# Tuning a nanobody against YhbY, one residue at a time

The target was YhbY from Bacillota, a small RNA-binding protein involved in ribosome assembly. The binder was a 120-residue nanobody.

Target sequence: MTSKQRAYLKGLAMTMEPVLQIGKSSVTPELTSAVAEALEARELIKLGVLKNCIDGANELAAVLAERTHSQVVQVIGKKIVLYKPAREEKNQKIVLPR

Starting design: EVQLVESGGGVVQPGGSLRLSCAASGFAVSSAFMYWYRQAAGIERELIASILGKGIIAYVDSVKGRFTISRDNSENTMYLQMNSLRAEDTGLYYCAAEDLTLFPNSPLYWGQGTLVTVSS

Structure prediction before any mutation:
Amino acid sequence: MTSKQRAYLKGLAMTMEPVLQIGKSSVTPELTSAVAEALEARELIKLGVLKNCIDGANELAAVLAERTHSQVVQVIGKKIVLYKPAREEKNQKIVLPR
Amino acid sequence: EVQLVESGGGVVQPGGSLRLSCAASGFAVSSAFMYWYRQAAGIERELIASILGKGIIAYVDSVKGRFTISRDNSENTMYLQMNSLRAEDTGLYYCAAEDLTLFPNSPLYWGQGTLVTVSS
């Protein structure tokens, strides 16, 4: 992912609300599956990290990106932004700049 | 015009149950990410349950096992079944939605909320 592409995705994500929250259970198989399905449905998602989660947002982002084969776009405070192009053509909505 | 209208709130004793409804118009619930939020007095609105894409569901730990989110596409309505209610579940419950057919430019739509009070 180029710096231009990352900046574009950051701009799209700026006004998004988290689709789910990560709690004290941290990264579970259920969470990983939910993140993977959300990325397939809309390619760019934001996740929240609750105060009761002992793991840091950067660490959680790295683990989730590895597990879901997605890219970390941004980590700011307790928010994580992930990107993965959808496999199904009908879900492919984001066109990255060149 | 997009509208979300919640109903089913009320007063219930601890251990009781309520079913909340979120009737949607202006978009199909099957084409949306949908959410339940709640807000206790003096506290920030919190996301408690999500129904994503092909019916993938996520809950925050505090409601998991007690609350069940679901959709009925034929009635274009989302539900939240709340069992084993506790005093700390008291608050204003909102549904919210993102119409995926408008992604990436989809706004988040909000209902006006329905009040749930859990007290003896």

The site on YhbY included a short strand (Leu20 and Gln21), its flanking loops, and a helix face carrying Ala34, Glu37, Ala38, Ala41 and Arg42. It extended to Leu12 and, near the end of the chain, Lys93 and Ile94.

All structures and binding outcomes here were computed, not measured. Each variant added one mutation to the best design so far and was compared with it. Numbering runs sequentially along each chain, without an antibody scheme.

## 1. Ser50Arg

With Ser50Arg, interaction with the target was predicted to be strongly disfavoured. Ser50, in CDR2, had hydrogen-bonded to the backbone of target Val19, whereas the arginine variant could not be placed reliably. A spot so close to the target's backbone probably had no room for a long side chain.

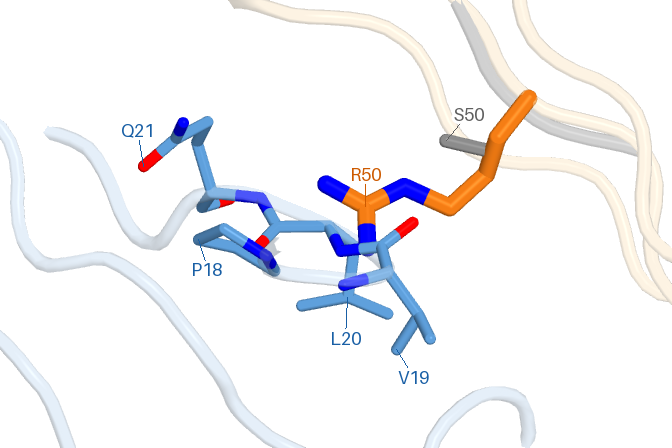
Ser50Arg laid onto the earlier pose, with the old side chain gray, the new one orange and target Pro18, Val19, Leu20 and Gln21 blue. Dashes in these pictures mark polar contacts in a single prediction; the text goes by what most predictions agree on, which may be fewer bonds.

## 2. Leu100Pro

For Leu100Pro, the computed verdict was a large loss. The CDR3 leucine had rested against target Arg42, while proline only grazed target Lys93. Proline offers less reach and restricts the backbone, and either could have hurt.

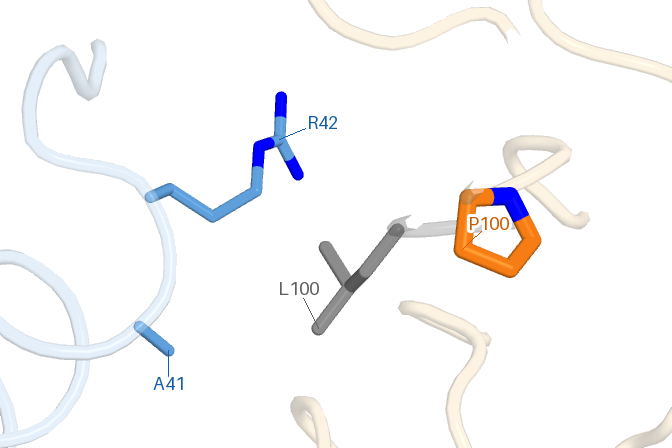
Leu100Pro beside target Ala41 and Arg42.

## 3. Glu98His

Against the best design so far, Glu98His was predicted to be far worse. Glu98 in CDR3 had formed a salt bridge with target Arg42, and with histidine no dependable binding arrangement emerged. A mostly neutral ring was probably a poor substitute for the negative charge.

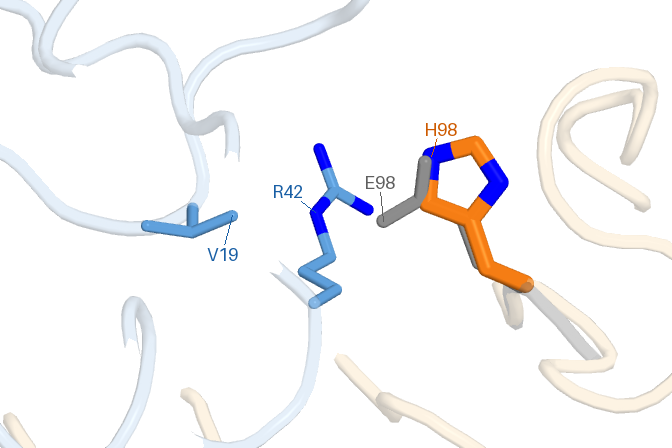
Glu98His laid onto the earlier pose, with target Val19 and Arg42.

## 4. Phe33Met

Modelled engagement by the Phe33Met variant waned sharply. The CDR1 ring had lain against target Val19, Ala38, Ala41 and Arg42, but methionine left the binding geometry uncertain. Although hydrophobic, a flexible chain may not cover this patch as a flat ring does.

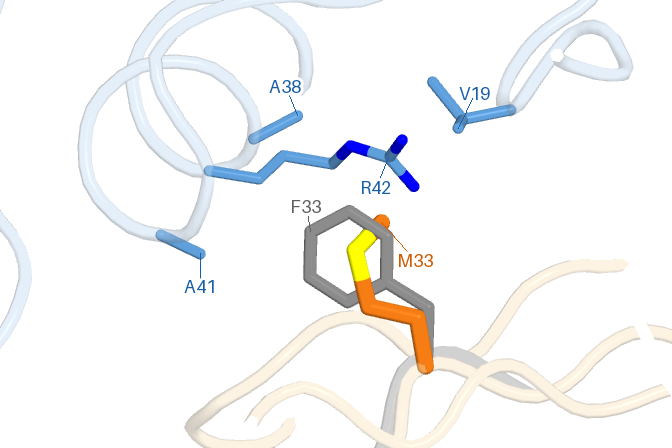
Phe33Met with target Val19, Ala38, Ala41 and Arg42.

## 5. Lys54Asp

Lys54Asp was expected to disfavour binding heavily. Lys54 in CDR2 had made a salt bridge with target Glu88, and the variant had no trustworthy placement. Reversing the charge plausibly turned attraction into repulsion. The starting design remained the best so far.

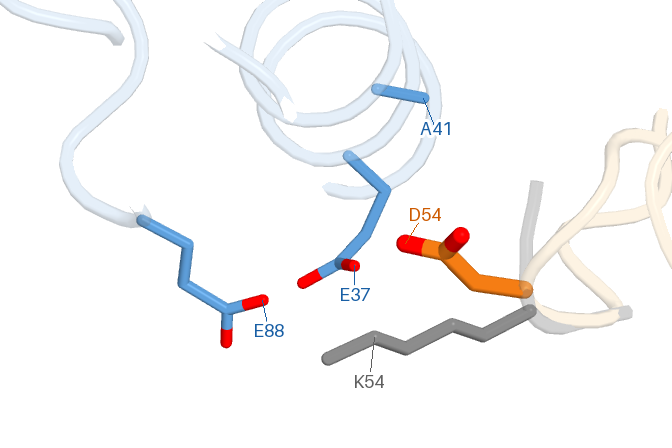
Lys54Asp laid onto the earlier pose, with target Glu37, Ala41 and Glu88.

## 6. Thr101Arg

Thr101Arg brought a predicted gain and was carried forward. Both the old and new CDR3 residues only brushed target Lys93, so the contacts did not explain the improvement.

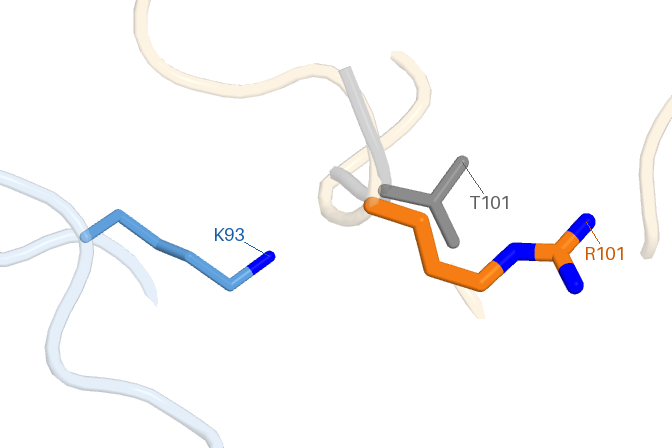
Thr101Arg near target Lys93.

## 7. Ala58Leu

Ala58Leu was modelled as better than the best design so far and was also kept. In CDR2, alanine had touched only target Leu20. Leucine held that contact and reached target Glu30, Leu31 and Ala34, probably filling a largely nonpolar space between strand and helix.

Other contacts shifted too. Binder Tyr37 gained a hydrogen bond to the backbone of target Pro18, and binder Leu47 met target Val19. Binder Phe33 traded target Val19 and Arg42 for Glu37, which binder Ile56 released.

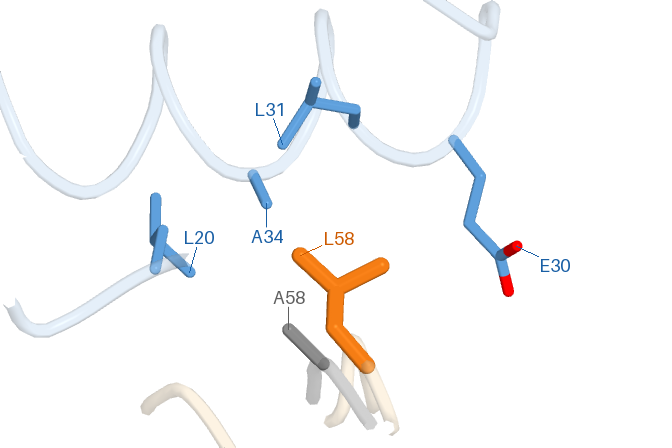
Ala58Leu among target Leu20, Glu30, Leu31 and Ala34.

## 8. Ser50Asp

With Ser50Asp, predicted engagement fell steeply. Serine had bonded to the backbone of target Val19, while the aspartate variant found no convincing fit. Burying a charge against backbone is costly, and together with the arginine result this suggested a need for a small, neutral residue.

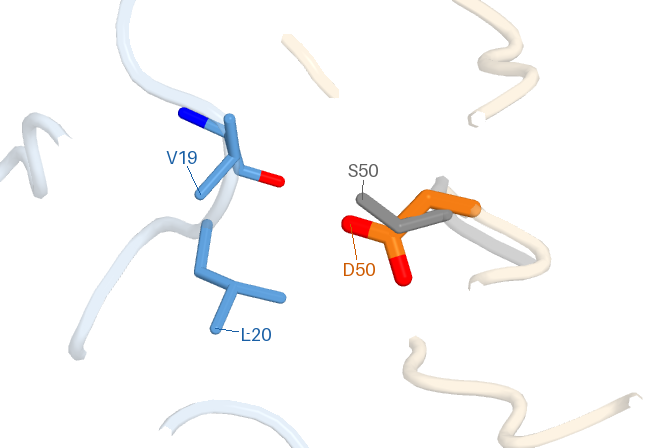
Ser50Asp beside target Val19 and Leu20.

## 9. Asn105Arg

Under Asn105Arg, modelled binding was strongly disfavoured. Asn105 in CDR3 had hydrogen-bonded to the backbone of target Leu12 and leaned on both that residue and target Met16. Arginine merely skimmed Leu12, and binder Tyr37 lost its bond to target Pro18. The added bulk or charge may have unsettled the interface.

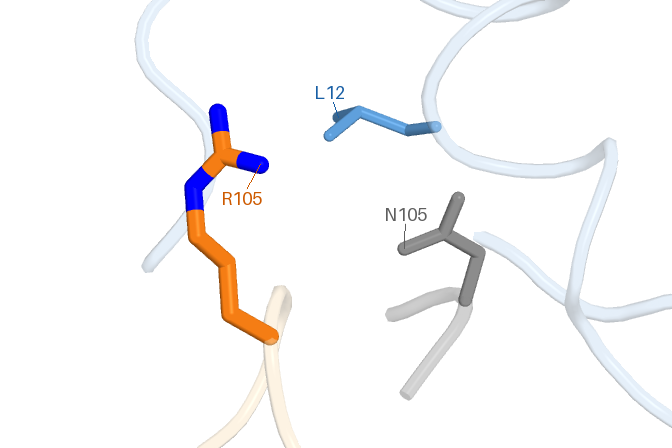
Asn105Arg near target Leu12, with the old binder laid onto the new pose.

## 10. Phe33Ile

The predicted verdict on Phe33Ile was a heavy loss. The ring had by now covered target Glu37, Ala38 and Ala41, whereas the isoleucine variant could not be positioned with confidence. A shorter, branched side chain presumably matched this helix face poorly.

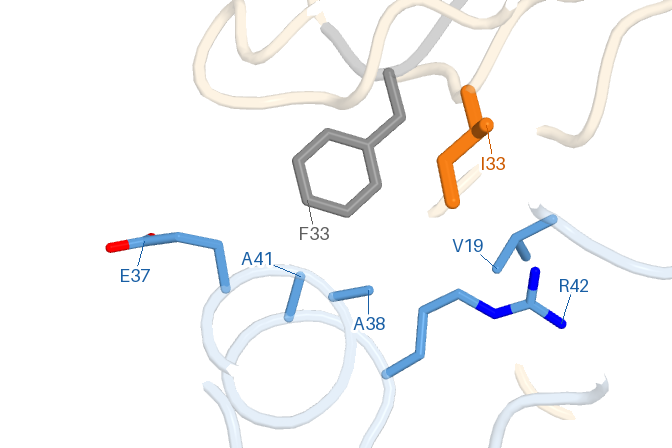
Phe33Ile with target Val19, Glu37, Ala38, Ala41 and Arg42.

## 11. Gly53Tyr

Gly53Tyr was computed to be far worse than the best design so far. The backbone of this CDR2 glycine had hydrogen-bonded to target Glu37. Tyrosine lay against target Ala41 instead, and the bond from binder Tyr37 to target Pro18 also disappeared. Accommodating the ring probably cost more than its packing returned.

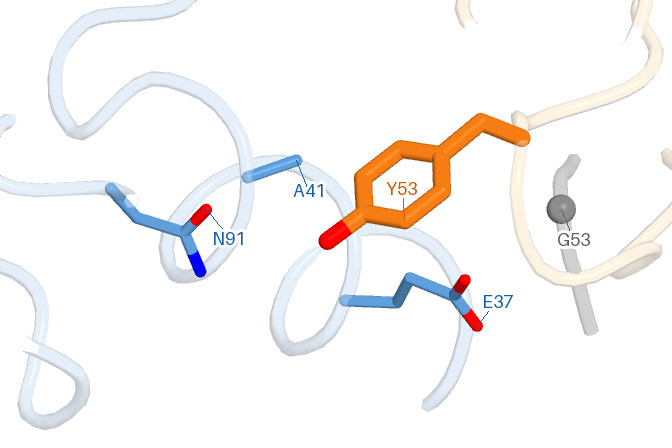
Gly53Tyr with target Glu37, Ala41 and Asn91.

## 12. Leu52His

Predicted engagement by the Leu52His variant weakened. The CDR2 leucine had contacted target Ala34 and Glu37, while histidine touched target Leu20 and Ala34. Binder Ser50 lost its hydrogen bond and binder Leu58 lost contact with target Leu20, suggesting that the polar ring disturbed its neighbours.

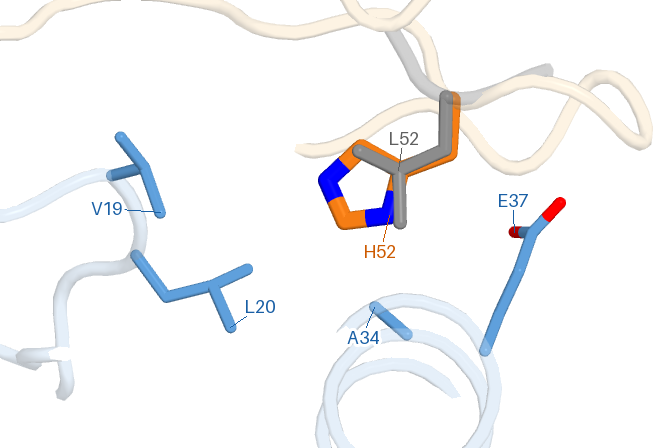
Leu52His among target Val19, Leu20, Ala34 and Glu37.

## 13. Asn105Gly

Asn105Gly was predicted to favour the interaction, and it joined the two retained mutations. Glycine gave up the hydrogen bond to target Leu12 and kept only faint contact with target Leu12 and Met16, so the contacts did not account for the gain.

Losing that bond was therefore unlikely to be the whole problem with arginine. Perhaps the loop benefited from less bulk, or from backbone angles that glycine adopts easily.

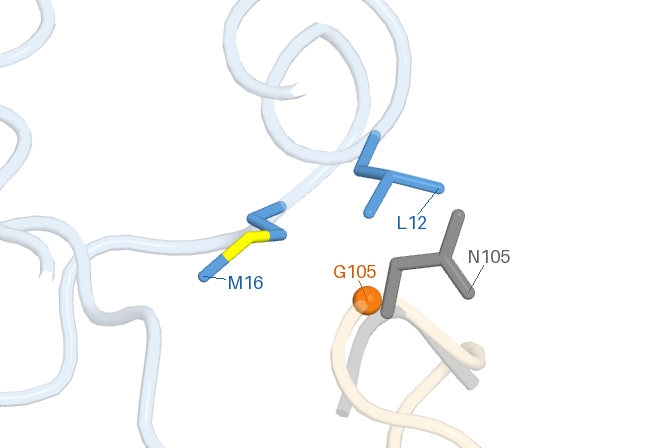
Asn105Gly near target Leu12 and Met16.

## 14. Phe33Thr

Phe33Thr registered a large computed loss. Threonine made no lasting target contact where the ring had covered Glu37, Ala38 and Ala41. Binder Leu100 and Leu102 also lost their backbone hydrogen bonds to target Arg42, hinting that the ring helped seat CDR3.

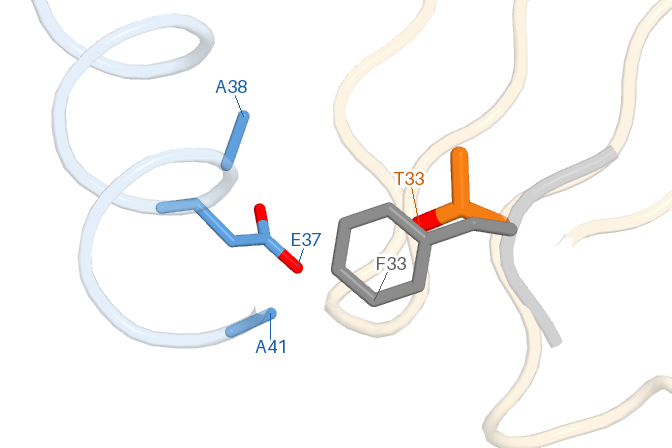
Phe33Thr with target Glu37, Ala38 and Ala41.

## 15. Leu102Pro

Leu102Pro came out far below the best design so far in the predictions. The backbone of this CDR3 leucine had hydrogen-bonded to target Arg42, but proline hardly reached target Arg42 or Lys93. Binder Leu100 lost its own bond to that arginine, so the rigid proline probably reshaped the loop.

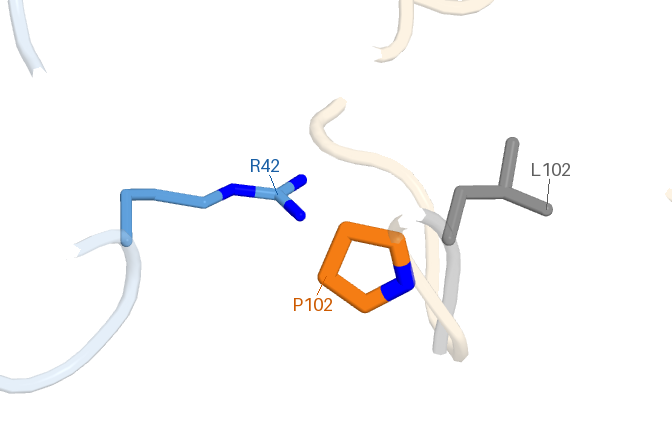
Leu102Pro beside target Arg42.

## 16. Phe33Leu

Modelled engagement dropped sharply with Phe33Leu. Leucine kept target Ala41 and picked up Arg42, but left Glu37 and Ala38. Binder Leu100 also lost a backbone hydrogen bond to target Lys93. Once more, hydrophobicity without the ring's shape seemed insufficient.

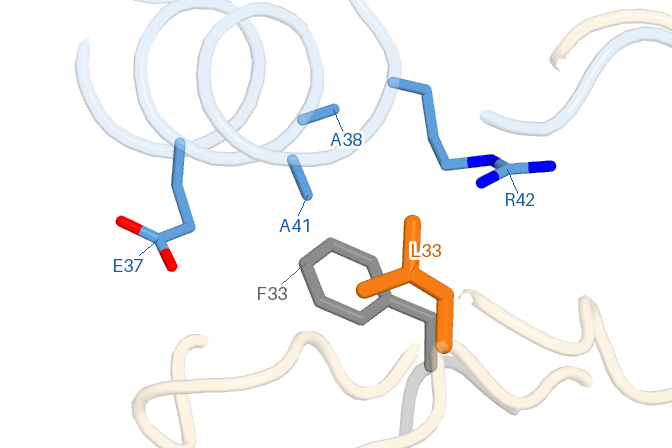
Phe33Leu with target Glu37, Ala38, Ala41 and Arg42.

## 17. Leu108Met

With Leu108Met, binding was predicted to be strongly disfavoured. Both CDR3 side chains sat against target Glu17. Elsewhere, binder Leu58 lost target Leu31 and binder Phe33 moved from target Glu37 to Arg42, but these shifts did not clearly explain so large a drop.

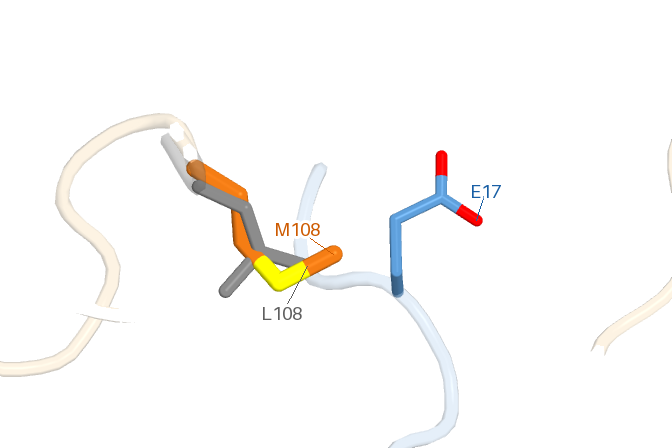
Leu108Met beside target Glu17.

## The best design overall

The best design was Ala58Leu/Thr101Arg/Asn105Gly. It was predicted to be far better than the start, with a confidently modelled interface.

Final sequence: EVQLVESGGGVVQPGGSLRLSCAASGFAVSSAFMYWYRQAAGIERELIASILGKGIILYVDSVKGRFTISRDNSENTMYLQMNSLRAEDTGLYYCAAEDLRLFPGSPLYWGQGTLVTVSS

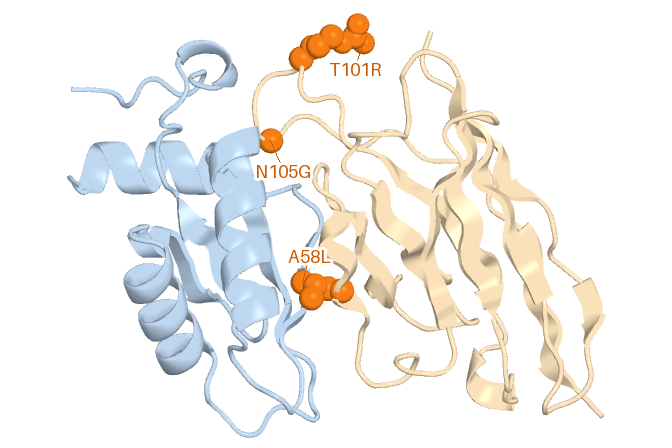
The final complex, with the target pale blue, the binder pale orange and the changes Ala58Leu/Thr101Arg/Asn105Gly as orange spheres.

## What YhbY wants from a binder

On the target's helix face, the predictions favoured phenylalanine at binder position 33, where methionine, isoleucine, threonine and leucine all fared far worse. Between helix and strand, they preferred leucine at binder positions 52 and 58. Small residues suited the close hydrogen bonds, from binder Ser50 to the backbone of target Val19 and from the backbone of binder Gly53 to target Glu37.

The favoured design held target Arg42 with a salt bridge from binder Glu98 and backbone bonds from binder Leu100 and Leu102. Elsewhere in CDR3, the predictions preferred arginine at 101, glycine at 105 and leucine at 108, for reasons the contacts left unclear.

In the binder, they argued against charged residues at 50, histidine at 52 or 98, a bulky ring at 53, aspartate in place of Lys54, proline at 100 or 102, arginine at 105 and methionine at 108.